# Design review: a minibinder for a muconolactone isomerase domain-containing protein

The target is a muconolactone isomerase domain-containing protein from a Sphingobacteriaceae bacterium.

Target sequence: MKDVFMIHFTLPEHFNSEMWDVIPAQRVVVNELLEKRVILNYSLDMDRRNLWGFMEGKDMAEINSIIRSFPIMKFVTVRIHELAFYDTAPVGLPELILN

Starting binder: GVSDEELRRIYAKAARKMIKIIDEGETEETRQASRNARELLREALEAPVEDMLDLIEQGMVFQLLLFVETAERILEVYKEAMREVEEAERRN

All structures and outcomes here are computed predictions, and binding was never measured.

## Contacts with the target's Met46, Arg48 and Trp20

Round 1 puts lysine in place of Asn36 and proline in place of Gln58. Asn36, in the binder's second helix, rests against the target's Met46, while Gln58, in the third, lies along the target's Arg48 and hydrogen-bonds to it. The pair is predicted to be very harmful, and the starting design remains the current lead. The variant has no reliable docked position, so explanations are tentative: proline may distort the helix, and lysine may be repelled by Arg48.

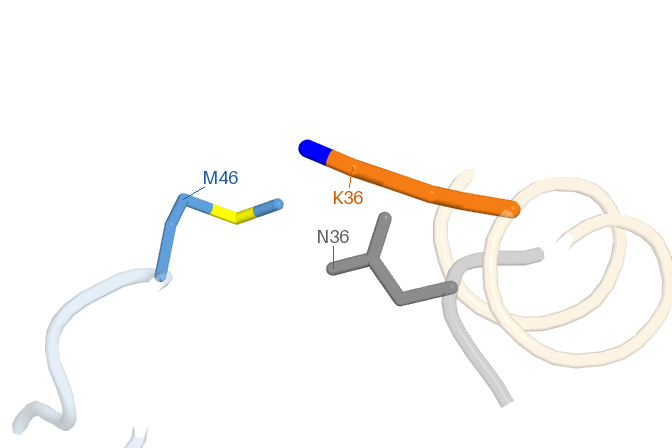
Lysine in place of Asn36 near the target's Met46, with the variant overlaid on the earlier pose (old side chain gray, new one orange, target residues blue). Dashes in these pictures mark polar contacts in a single prediction; only those that persist from model to model count as bonds in the text.

Round 2 tries phenylalanine in place of Gln58, the partner of Arg48, and aspartate in place of Val68, which sits in the binder's fourth helix against the target's Arg27 and Val28. The prediction is that they are harmful. The binder's placement is uncertain, but phenylalanine cannot keep the hydrogen bond, and a charge beside Val28 may be costly.

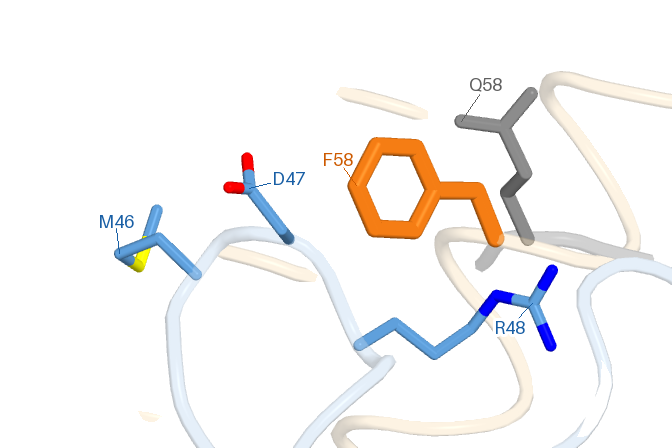
Phenylalanine in place of Gln58, with the target's Met46, Asp47 and Arg48.

Round 3 brings leucine in place of Glu57 and glutamine in place of Met60, both third-helix residues that touch the target's Trp20. This combination is predicted to be harmful. No dependable pose emerges, though polar glutamine may cover the indole ring less well than methionine.

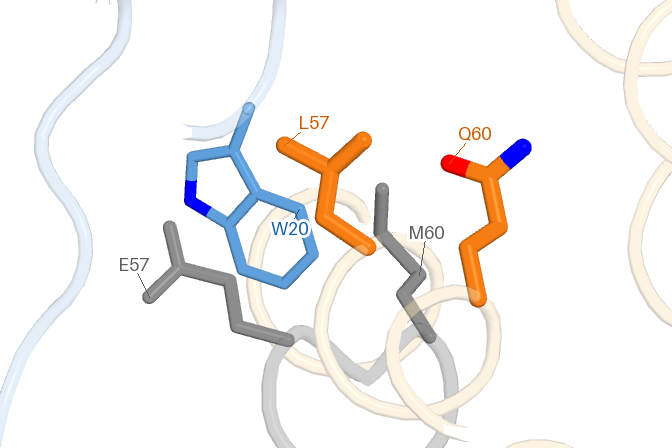
Leucine in place of Glu57 and glutamine in place of Met60, beside the target's Trp20.

In round 4, the mutations are tyrosine in place of Gln58, opposite Arg48, and arginine in place of Glu72, a fourth-helix residue lying against the target's Pro24. A harmful effect is predicted, with the docking unresolved. The bulky ring or the reversed charge could be responsible.

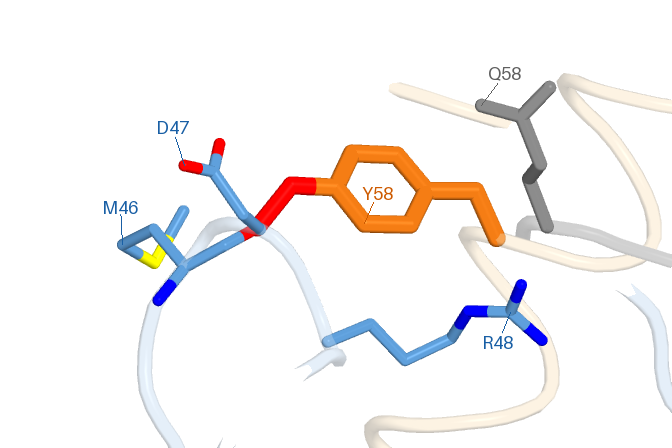
Tyrosine in place of Gln58, with the target's Met46, Asp47 and Arg48.

Round 5 combines alanine in place of Asn36, which touches Met46, with methionine in place of Phe62, whose ring reaches from the third helix to the target's Leu44, Met46 and Arg48. These too are predicted to be harmful. Without a trustworthy pose, one can only suggest that a shorter side chain and the loss of a flat ring leave this patch poorly covered.

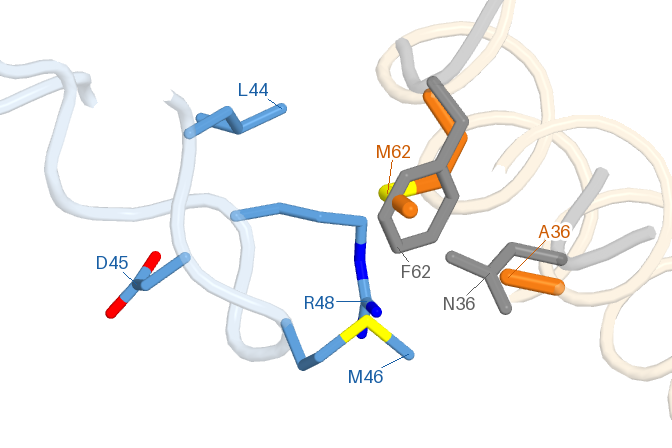
Methionine in place of Phe62 and alanine in place of Asn36, near the target's Leu44, Asp45, Met46 and Arg48.

Round 6 uses threonine in place of Asn36, again opposite Met46, and phenylalanine in place of Leu66, a binder loop residue that just grazes the target's Arg27. The model predicts harm and cannot settle on a placement. Threonine's branched side chain may suit the helix poorly, or the ring may crowd the loop.

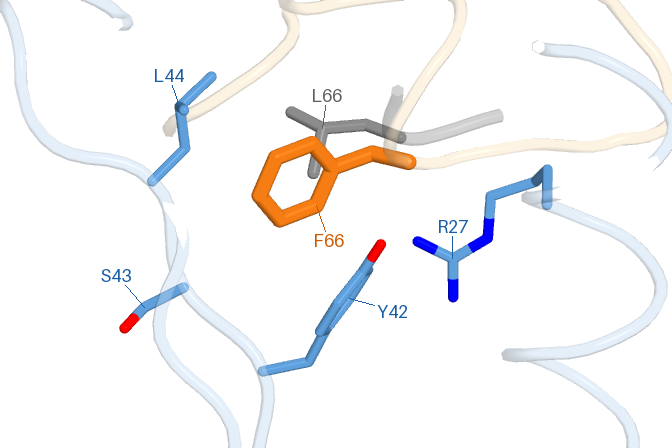
Phenylalanine in place of Leu66, with the target's Arg27, Tyr42, Ser43 and Leu44.

Round 7 has aspartate in place of Gln58, facing Arg48, and isoleucine in place of Tyr78, which meets the target's Trp20 from the fourth helix. Together they are predicted to be harmful. The pose is again uncertain. Aspartate complements arginine's charge but may be too short, and isoleucine gives up an aromatic contact.

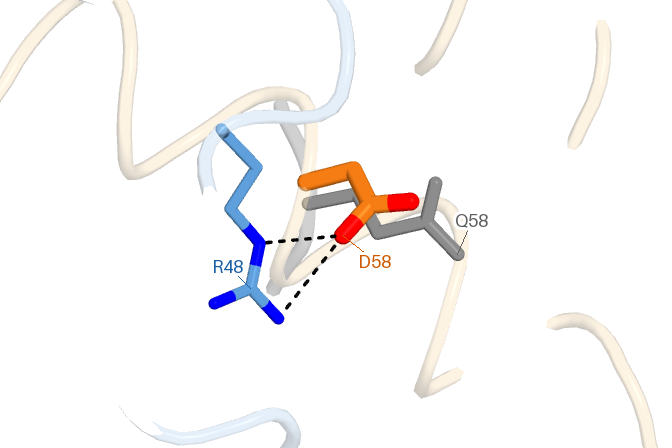
Aspartate in place of Gln58, beside the target's Arg48.

## The end of the binder's third helix

Round 8 introduces methionine in place of Gln63, which has no consistent target contact, and phenylalanine in place of Leu64, which touches the target's Trp20 and Ile23. The pair is predicted to be very helpful and becomes the current lead.

Met63 now covers Trp20 and Ile23, while Phe64 reaches the target's Leu11, Phe15, Ile23, Gln26, Leu51 and Ile72. The ring appears to fill a largely hydrophobic pocket that leucine did not, with methionine taking over the surface leucine left. Burying more nonpolar surface would explain the gain, though neither mutation is tested alone.

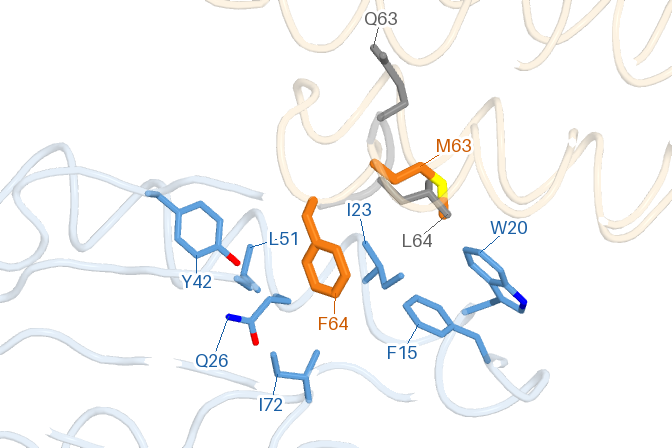
Phenylalanine in place of Leu64 and methionine in place of Gln63, with the old binder overlaid on the new pose, near the target's Phe15, Trp20, Ile23, Gln26, Tyr42, Leu51 and Ile72.

Round 9 tests glutamate in place of Gln58, still hydrogen-bonded to Arg48, and methionine in place of Phe64, the pocket's occupant. The predicted effect is very harmful, so the current lead stands.

Glu58 forms a salt bridge with Arg48, but Met64 lies outside the pocket, against the target's Trp20, Ile23 and Pro24. The binder's Met63 loses Trp20, its Val61 loses Leu44 and its Leu40 loses Arg48, while its Leu65 gains contact with Ile23 and a backbone hydrogen bond to Arg27. The vacated pocket is the likeliest cause, although glutamate may share the blame.

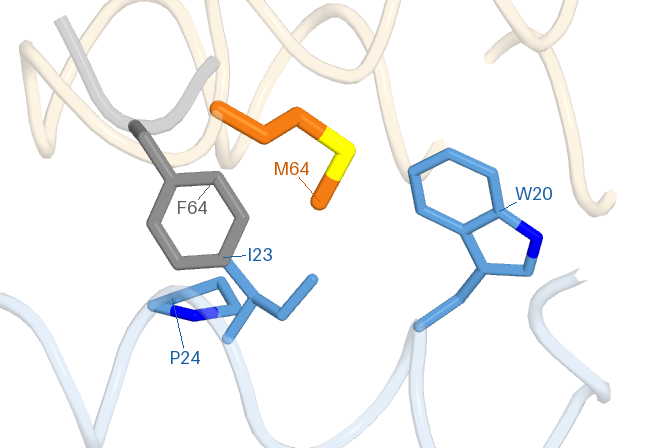
Methionine in place of Phe64, with the old binder overlaid on the new pose, near the target's Trp20, Ile23 and Pro24.

Round 10 places tyrosine in place of Phe62 and glycine in place of Leu65. In the current lead, Phe62 touches the target's Leu44 and Arg48, and Leu65 touches its Tyr42 and Leu44. These mutations are predicted to be very helpful, and both join Met63 and Phe64 in the new current lead.

Tyr62 keeps the ring's contacts and adds a hydrogen bond to Arg48. Gly65 only brushes the target's Arg27, and the binder's Val61 no longer reaches Leu44. The added bond may outweigh the lost packing, or glycine may ease the turn out of the helix beside Phe64. This round cannot separate the two.

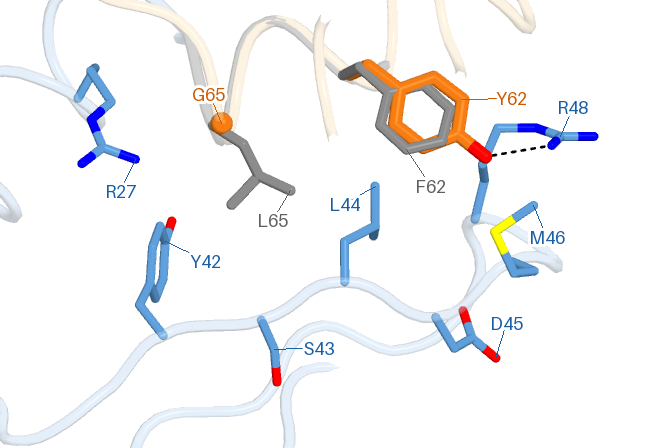
Tyrosine in place of Phe62 and glycine in place of Leu65, with the target's Arg27, Tyr42, Ser43, Leu44, Asp45, Met46 and Arg48.

## The periphery of the interface

Round 11 moves to the binder's first helix, with glutamate in place of Asp23 and serine in place of Gly25, neither in sustained contact with the target. They are predicted to be harmless but bring no gain, and are not kept. The new side chains also stay clear of the target.

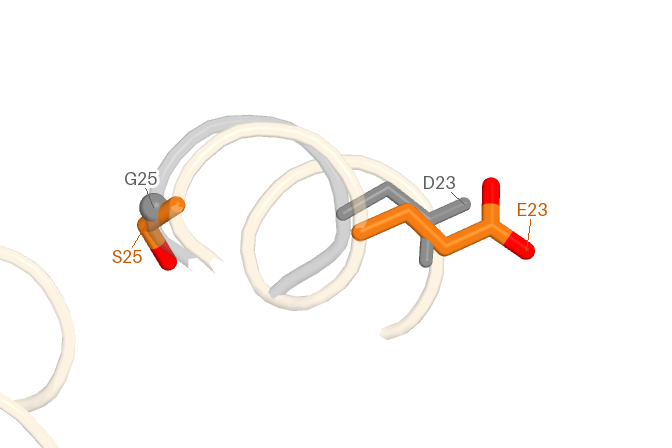
Glutamate in place of Asp23 and serine in place of Gly25, with no target residue near enough to draw.

Round 12 pairs valine in place of Ile22, in the binder's first helix, with glutamate in place of Asp54, in its third. Neither original engages the target. The predicted result is neutral, leaving the current lead unchanged. Both replacements preserve the chemistry and form no lasting contact.

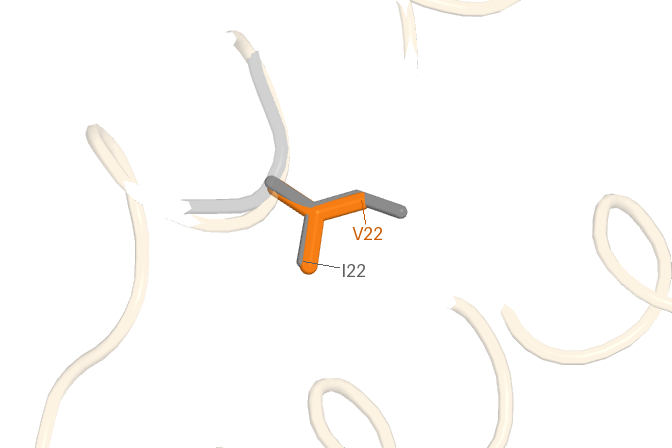
Valine in place of Ile22, with no target residue close by.

Round 13 recombines serine in place of Gly25 with glutamate in place of Asp54, both at binder positions off the interface. This pairing is predicted to be harmless and is set aside. Neither residue reaches the target, which probably explains the lack of effect.

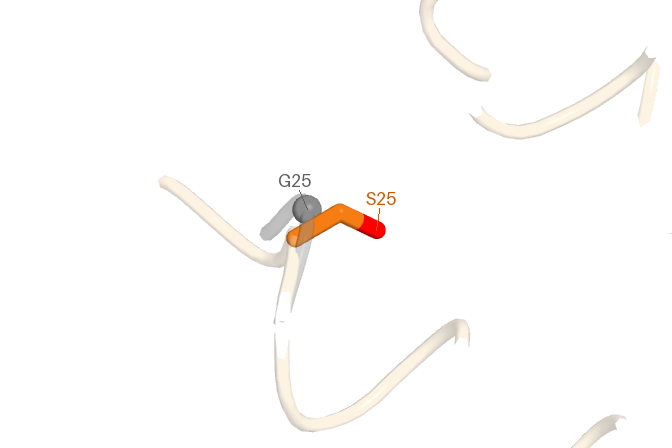
Serine in place of Gly25, too far from the target for any of its residues to appear.

Round 14 takes valine in place of Ile22 with proline in place of Glu50, at the start of the binder's third helix. Neither position has a steady partner on the target. No real change is predicted, and the current lead stays. No contacts appear, and proline is generally tolerated in a helix's first turn.

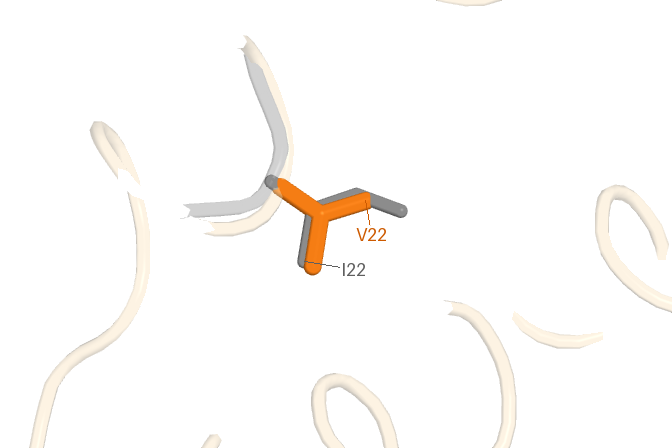
Valine in place of Ile22, with no target residue in range.

## The Arg48 and Trp20 flanks and the binder's N-terminus

Round 15 tries tyrosine in place of Gln58, which hydrogen-bonds to Arg48, and valine in place of Tyr78, which leans on Trp20. The mutations are predicted to be harmful and are dropped.

Tyr58 still lies against Arg48 but makes no hydrogen bond, and Val78 falls short of the target. The binder's Val68 trades Arg27 for Pro24, and its Leu75 loses the target's Asp21. Either the missing bond or the reduced cover on Trp20 could account for the result.

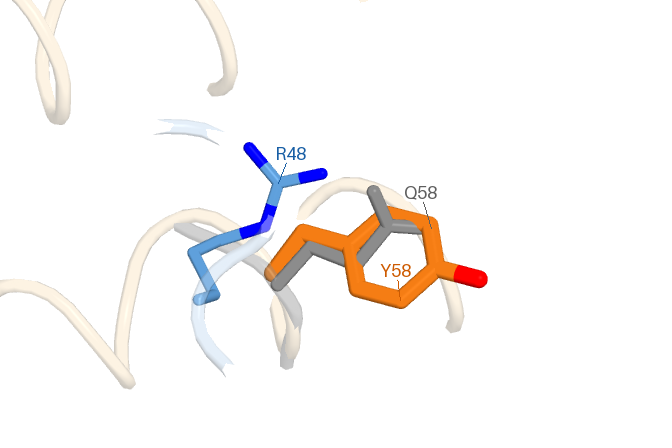
Tyrosine in place of Gln58, beside the target's Arg48.

Round 16 has methionine in place of Gly1, at the binder's N-terminus, and glutamate in place of Asp54, neither of which holds a target contact. The pair is predicted to be harmless and is not adopted. Both new residues remain off the interface.

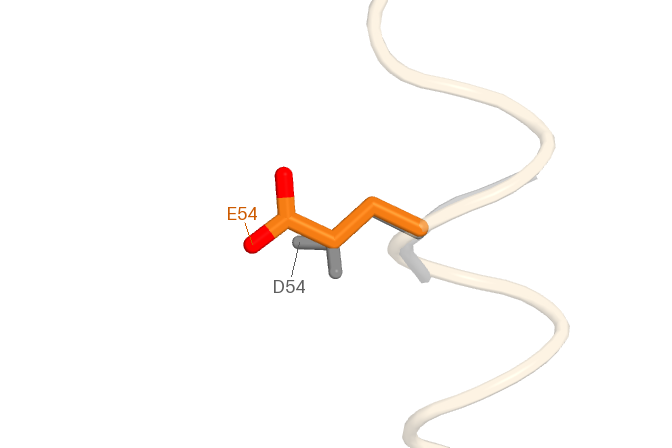
Glutamate in place of Asp54, with no target residue nearby.

## What this target wants from a binder

The best design comes from round 10 and carries Tyr62, Met63, Phe64 and Gly65. It is predicted to be a large improvement on the start, with a confidently modelled interface.

Final binder: GVSDEELRRIYAKAARKMIKIIDEGETEETRQASRNARELLREALEAPVEDMLDLIEQGMVYMFGLFVETAERILEVYKEAMREVEEAERRN

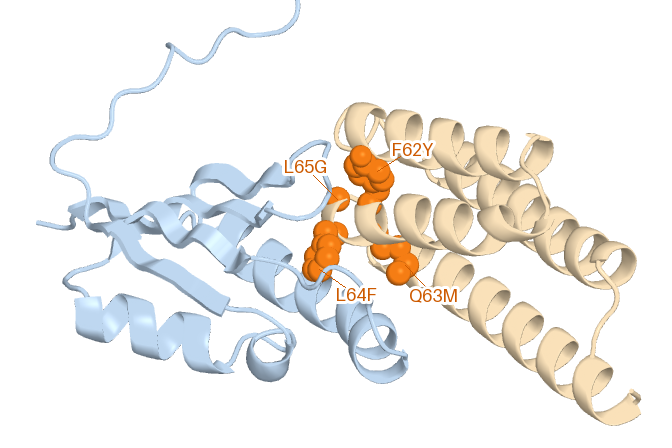
The final complex, with the target pale blue, the binder pale orange and side chains that differ from the start as orange spheres.

The predictions favor an aromatic anchor at binder position 64, filling the target pocket lined by Leu11, Phe15, Ile23, Gln26, Leu51 and Ile72. Neither leucine nor methionine fills it in these models. In the best design, Phe64 also makes a backbone hydrogen bond to the target's Arg27, and glycine follows it.

The target's Trp20 appears to want broad, mostly nonpolar cover, supplied by the binder's Met60, Val61, Met63, Leu75 and Tyr78, along with Glu57. At the target's Arg48, the predictions favor neutral side chains that both pack and hydrogen-bond, namely Gln58 and Tyr62. The binder's Asn36 on Met46, Val68 on Arg27 and Val28, Glu72 on Pro24 and Lys79 salt-bridged to Asp21 complete the interface.

The predictions argue against replacing Gln58, even with an acid, and against changing Asn36 or shrinking Tyr78. Every variant that did so fared worse, although each carried a second mutation, so no single substitution is shown to be the cause. The mutations tried away from the interface are predicted to make little difference.